The target was a dinitrogenase iron-molybdenum cofactor biosynthesis domain-containing protein from Archaea.

Target sequence: MIKIAIPTSKGGLEDKVHESLVRAETFTLVEVKDGKIERIEVVENPHKNEPYGAGSKVAIFLVNNGVNILLTPMDCPKGKAILEAGGVKIIKVKQGKSVKEVIEAFQSSSSGYSLQ

Starting minibinder sequence: SEEEELSARNERIMREVLREYRKNFEKKYREIEESGGGEEAEEMKRRLERRYYRINAAIYRLFLNGDDDDDDAQ

This is the structural model for those sequences.
């Protein structure tokens, strides 16, 4: 089981990758097993409006949600070390592509990551 | 001073981040203990502890190196 996070607005497979990781309205969490989507969950970003510390707080939020892979349009330099220490692989994707598109592209490129 | 206010804010943020992660670690640790022990449970606890210290170290480095955790400029 691999959990993939994508920053989104309303969320879901048909939504688009949000332009911002830290200021996204939601994260769409996609659980994949044996190349198949098993579950889709949309969670609100509790830190989207925080003026300070949003990057580190988002990083811990994703780690605490069991995220293994983050598909994101932008680097998160403040949260990157935390995400990597938590075993989250960060993969850059283009904003404006659908969640479905970036998941499919990820799946075709293989997903043999070491977890914890 | 502005430097003192920035430093105090960064420390508060660091403590909030550490606390949120500690809560998650403690929950998972208790779940393993409730599983009744054994060699597999002990290895799970060791892995969880190594992860906990690794993540704590990353948090400390981010804030103790004086980095400003303002992400408005993504």
């Amino acid at each position: 089981m691999i959990k993939i996070a994508i920053p989104t607005s309303k969320g879901g497979l048909e939504d688009k990758v949000h332009e911002s990781l830290v200021r996204a309205e939601t994260f769409t969490l996609v659980e994949v097993k044996d190349g198949k989507i098993e579950r889709i969950e949309v969670v609100e970003n509790p830190h989207k409006n925080e003026p300070y510390g949003a990057g580190s707080k988002v990083a811990i939020f994703l780690v605490n949600n069991g995220v293994n892979i983050l598909l994101t349009p932008m680097d998160c330099p403040k949260g990157k070390a935390i995400l990597e220490a938590g075993g989250v692989k960060i993969i850059k994707v283009k904003q404006g592509k659908s969640v479905k598109e970036v998941i499919e592209a990820f799946q075709s490129s293989s997903s043999g990551y070491s977890l914890q | 001073s502005e430097e003192e206010e920035l430093s105090a804010r960064n420390e508060r943020i660091m403590r909030e981040v550490l606390r949120e992660y500690r809560k998650n670690f403690e929950k998972k640790y208790r779940e393993i203990e409730e599983s009744g022990g054994g060699e597999e449970a002990e290895e799970m606890k060791r892995r969880l502890e190594r992860r906990y210290y690794r993540i704590n170290a990353a948090i400390y480095r981010l804030f103790l190196n004086g980095d400003d955790d303002d992400d408005d400029a993504q």

All structures and effects described here were predicted by computation, not measured.

The first variant combined the binder swaps Y21→W + R51→L + F63→H + D68→W, and predicted binding was reduced. In helix 2, L51 lacked arginine's hydrogen bond to the backbone of target G86, and H63 gave up phenylalanine's packing on target S56. W21 in helix 1 added contact with target N64, while W68 in the tail traded a backbone hydrogen bond to target K78 for packing on S56. The losses apparently outweighed the gains, and the starting sequence remained the working design.

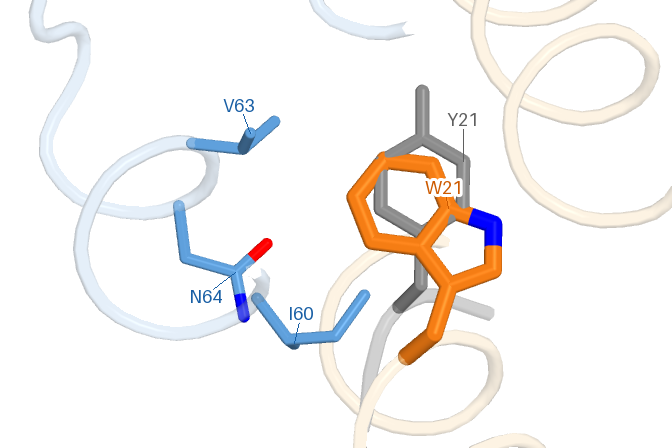
Y21→W beside target I60, V63 and N64, with the old side chain gray, the new one orange and target residues blue. Only one of the repeated predictions is pictured each time, with dashes for its possible hydrogen bonds; a bond that most other predictions lack is treated as absent in the text.

The single swap E20→L, in helix 1, improved predicted binding. The hydrogen bond to target N64 survived, as a backbone interaction can when the side chain changes. Binder E16 gained packing against its salt-bridge partner, target K57, although other contacts lapsed, including the salt bridge from binder D72 to target R23. Leucine may have suited the nonpolar stem of K57 better than a second acid did. L20 joined the working design.

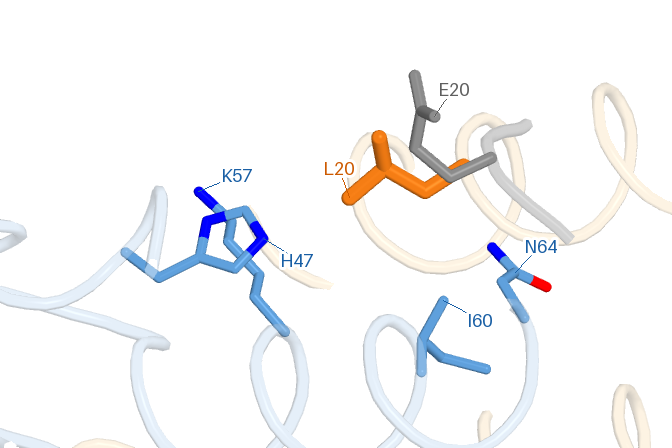
E20→L among target H47, K57, I60 and N64.

N24→Y + A58→Y + I59→M + D72→L was expected to be a much weaker binder and was dropped. It could not be placed reliably on the target, so its contacts were unknown. Binder A58 and I59 had faced target I82 and its neighbors, where a bulky tyrosine might have caused crowding, but no swap could be singled out.

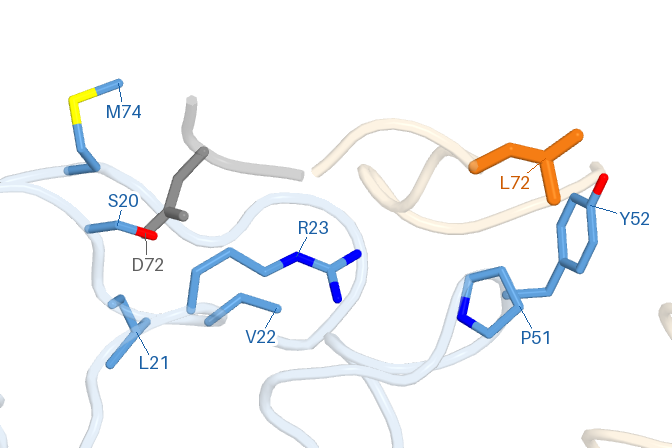
D72→L, with the variant laid onto the earlier design's pose, near target V22, R23, Y52 and M74.

R19→E + N24→G + N56→A + F63→Y was predicted to diminish binding. Binder positions 19 and 56 had no lasting contact before or after. Y63 added a hydrogen bond to target S56, but G24 only grazed target N64, and binder I13, E16 and I59 lost packing on target G53, K57 and I60, respectively. Looser packing may have cost more than the new bond returned, and the swaps were discarded.

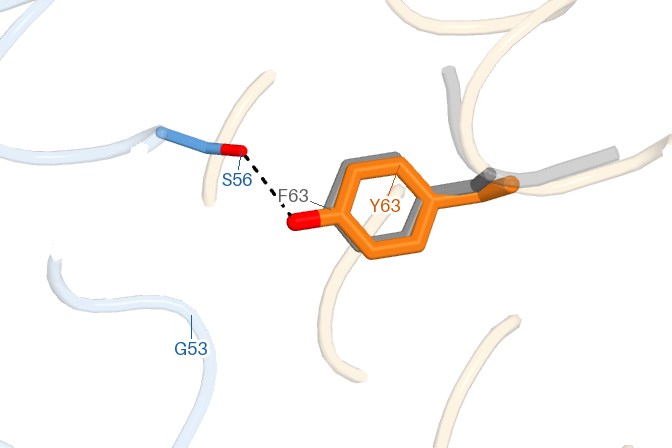
F63→Y beside target G53 and S56.

With K27→R, predicted binding was unchanged. This helix 1 swap conserved the positive charge, and neither side chain engaged the target consistently. It was not kept.

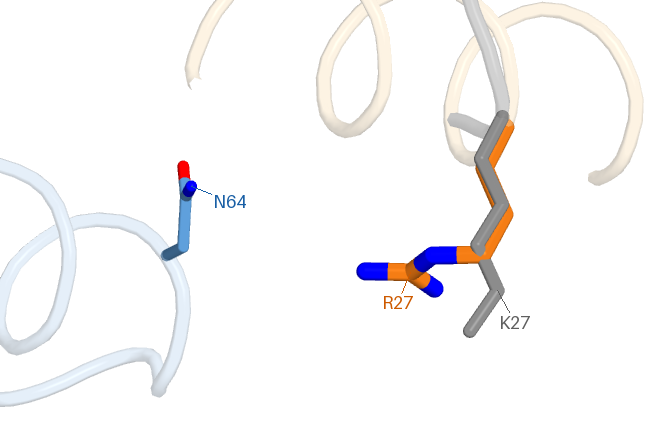
K27→R near target N64.

V17→T + N24→G + A58→V + D69→I was predicted to boost binding. T17, shaped like valine but bearing a hydroxyl, kept packing on target S56 and hydrogen-bonded to it, while giving up target I60. In helix 2, V58 settled against target A81, I82 and A85, a nonpolar patch that alanine had only brushed, and binder L62 also reached A81. G24 and I69 made only marginal contact, losing the packing on target N64 and Y52, respectively. T17 and V58 were thus the likeliest contributors, though neither was tested alone. All four swaps entered the working design.

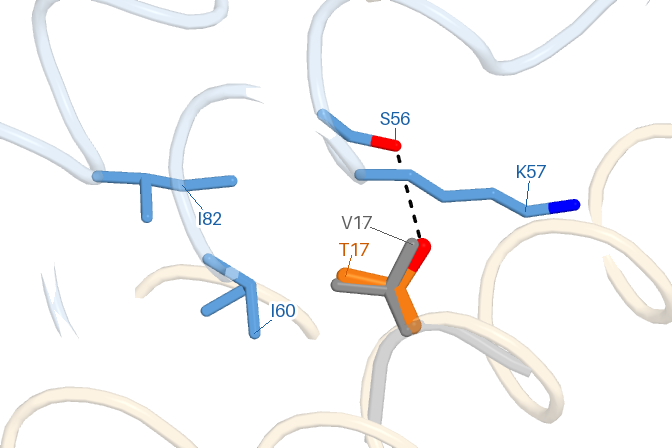
V17→T among target S56, K57, I60 and I82.

Predicted binding fell with E16→D + F25→Q + V58→I + D68→L. D16 retained the salt bridge to target K57, Q25 hydrogen-bonded to target N64, and L68 made little contact. I58, however, held target A81 while losing I82 and A85, and binder I13, T17 and I55 also lost some packing. Isoleucine may have been too large for the space valine filled. The working design stood.

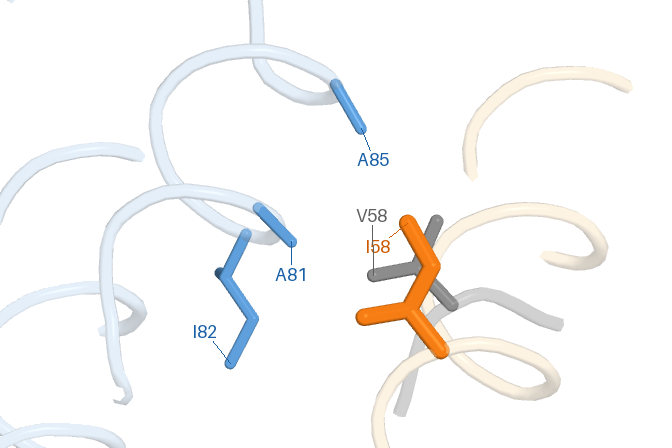
V58→I facing target A81, I82 and A85.

Restoring the tail's aspartate with I69→D left predicted binding unchanged. Isoleucine had only skimmed target K78, and aspartate found no stable partner. This reversion suggested that the earlier gain had not depended on I69, which nevertheless stayed in the working design.

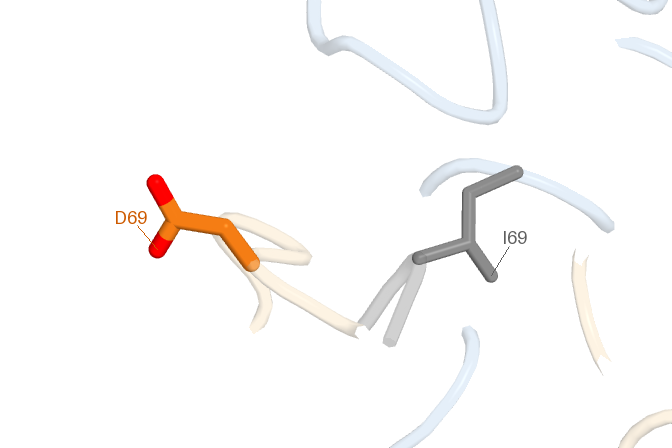
I69→D, with the old binder laid onto the new pose and no target residue close enough to draw.

L20→F + R54→K + I55→L + F63→W sharply reduced predicted binding. F20 left target K57 and N64 for H47, I60 and F61, and L55 shifted toward target I60 and I82. Meanwhile K54 lacked arginine's hydrogen bond to the backbone of target A85, and W63 lost target S56. New hydrophobic contacts evidently did not make up for those displaced, and the variant was rejected.

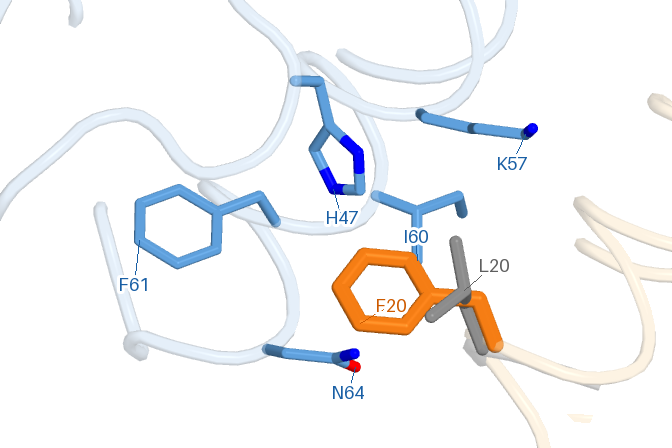
L20→F among target H47, K57, I60, F61 and N64.

T17→N + Y21→L + F25→I + I69→N was expected to bind far more weakly and was set aside. No dependable bound arrangement emerged to explain why. One possibility was that it disturbed neighboring helix 1 supports together, T17 on target S56 and Y21 on target I60.

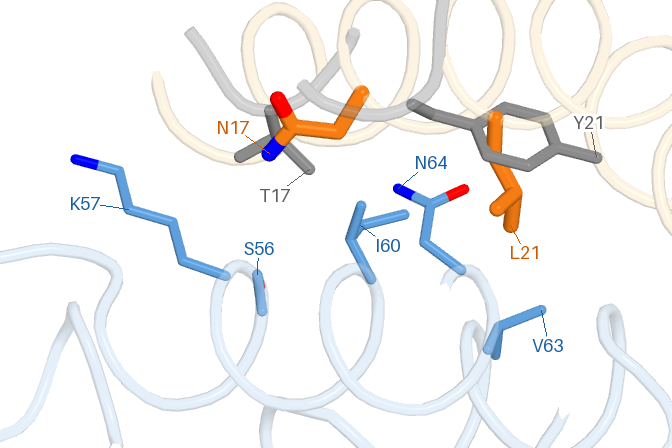
Y21→L + T17→N near target S56, K57, I60, V63 and N64.

The variant E16→D + D67→F + I69→F + D70→E was predicted to be a weaker binder. In the tail, F67 kept contact with target K78, E70 made a backbone hydrogen bond to it, and F69 lay against target S56. But the shorter D16 lost the salt bridge to target K57, and binder L62 and F63 came away from target I82 and S56. The tail may have gained its contacts at the expense of helix 2. None of the swaps was retained.

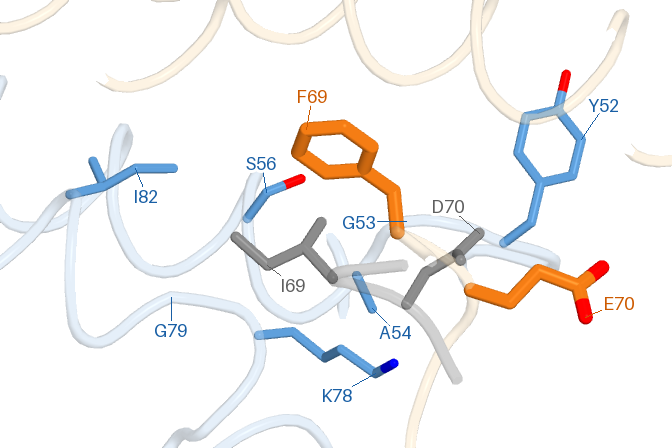
I69→F + D70→E near target Y52, G53, S56, K78 and I82.

On its own, I69→N made no appreciable difference to predicted binding and was not adopted. Like isoleucine, asparagine scarcely reached target K78. The large loss in the earlier variant containing N69 therefore probably arose from its helix 1 swaps.

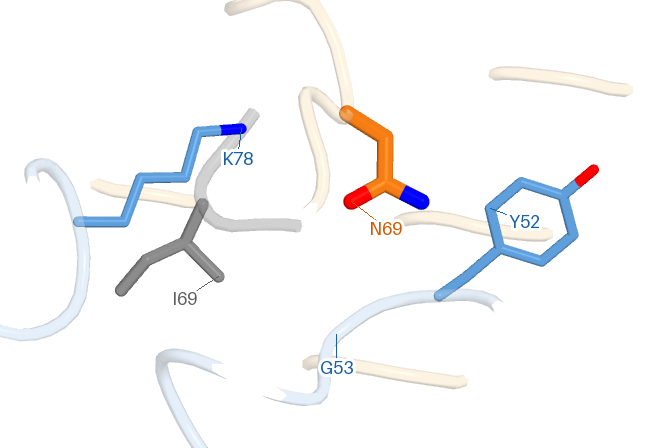
I69→N, with the old binder laid onto the new pose, near target Y52, G53 and K78.

After D71→Y, predicted binding stayed level. The tail aspartate had made only glancing contact with target K78, and the aromatic ring found no regular resting place on the target. D71 remained.

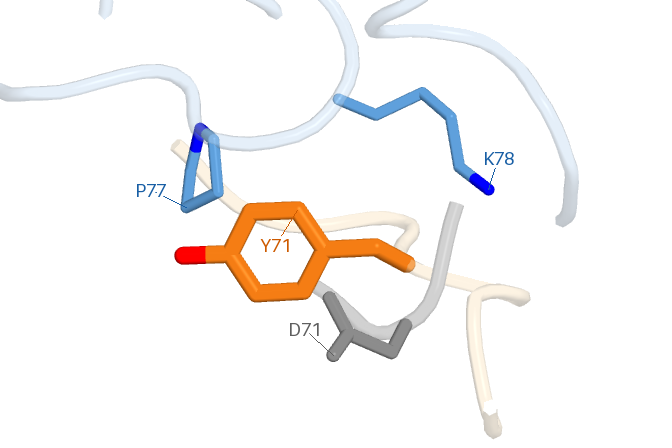
D71→Y near target P77 and K78.

Y21→W alone left predicted binding unchanged. The larger ring extended from target I60 to V63 and N64, but binder E16 now lay near the like charge of target E50, which may have offset the extra packing. The working design kept tyrosine.

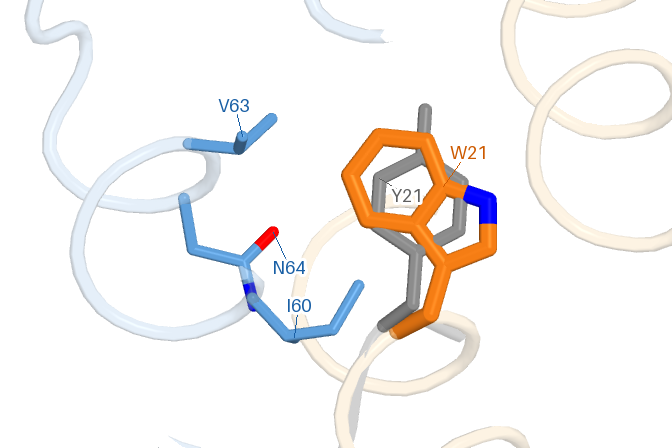
Y21→W against target I60, V63 and N64.

I55→L, in helix 2, was neutral for predicted binding and was not carried forward. Leucine stayed on target A85 and exchanged G86 for I82, while binder V58 lost its own contact with I82. Packing seemed to have been redistributed rather than increased.

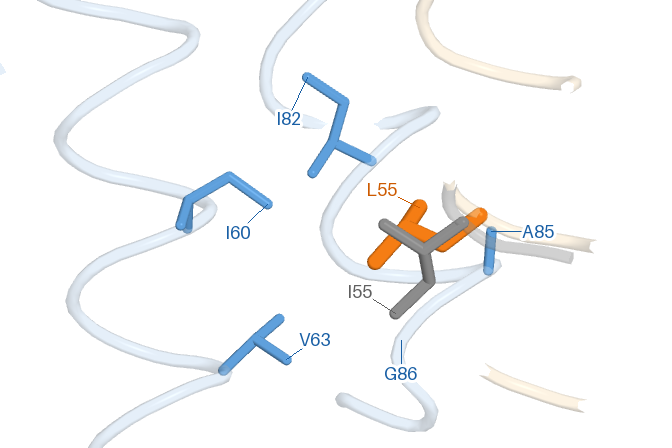
I55→L among target I60, V63, I82, A85 and G86.

R54→K + V58→F + F63→N + D70→L was predicted to diminish binding greatly. K54 touched target A85 without hydrogen-bonding to its backbone, F58 lost A85, and N63 lost target S56, while L70 remained peripheral. Binder L62 also slipped off target A81. A bulky ring at 58, with weaker attachments on either side, plausibly unsettled helix 2. The swaps were dropped.

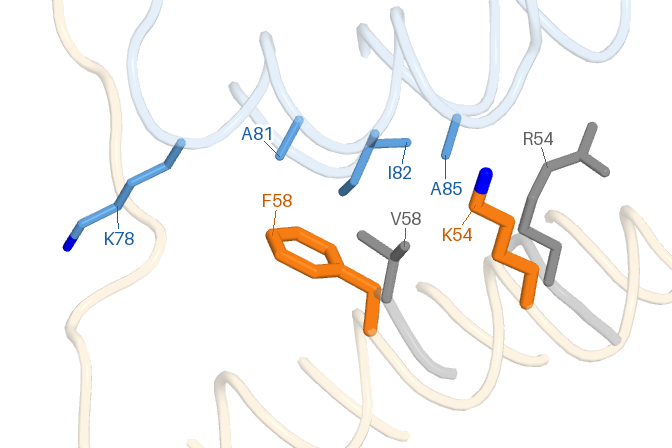
V58→F + R54→K facing target K78, A81, I82 and A85.

With K23→R + L62→I + F63→Y + I69→D, predicted binding was about the same. R23 and D69 made little or no contact. I62 kept target I82 and exchanged A81 for K78, and Y63 both packed on and hydrogen-bonded to target S56. Packing lost by binder E16 and V58 may have balanced that new bond. The working design was left as it was.

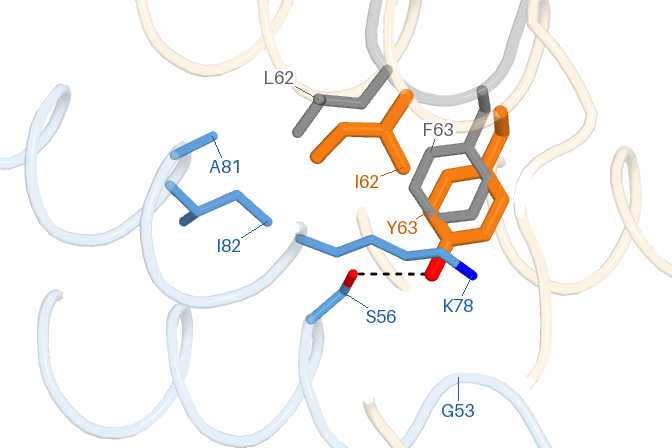
L62→I + F63→Y near target G53, S56, K78, A81 and I82.

T17→S + L20→V + R51→K + R54→S brought a large reduction in predicted binding. S17 kept its hydrogen bond to target S56 but lost threonine's packing, and V20 moved from target K57 to I60. K51 preserved the interactions with target G86, whereas S54 no longer reached target A85, which binder V58 also lost. The smaller side chains probably left the interface underfilled, and none was kept.

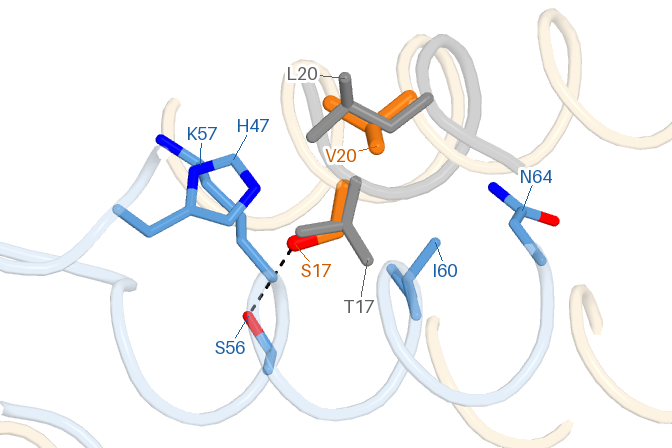
L20→V + T17→S among target H47, S56, K57, I60 and N64.

The best design overall carried V17→T + E20→L + N24→G + A58→V + D69→I. Its interface was modelled with confidence, and it was expected to be a much stronger binder than the starting design.

Final sequence: SEEEELSARNERIMRETLRLYRKGFEKKYREIEESGGGEEAEEMKRRLERRYYRINAVIYRLFLNGDDIDDDAQ

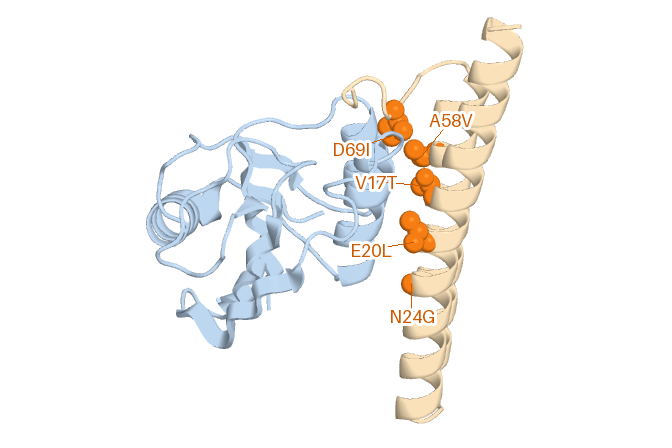
The final complex, with the target pale blue, the binder pale orange and side chains that differ from the start as orange spheres.

On binder helix 1, the predictions favored leucine at 20 beside target K57, the only improvement traced to a single swap. The best design also placed threonine at 17 to pack on and hydrogen-bond to target S56, glutamate at 16 to pair with target K57, and an aromatic ring at 21 over target I60. Binder R9 and I13 rested on target Y52 but were never varied.

On helix 2, they favored medium-sized aliphatic side chains at 55, 59 and 62, and a compact valine at 58, against the target surface formed by A81, I82, A85 and G86. Arginines at 51 and 54 bonded to the target backbone at G86 and A85, and phenylalanine or tyrosine at 63 maintained contact with target S56.

The predictions argued against residues larger than valine at 58, loss of arginine at 54, and histidine, asparagine or tryptophan at 63, although all were tested only alongside other swaps. Single swaps at binder positions 27, 69 and 71, which hardly met the target, offered no predicted gain.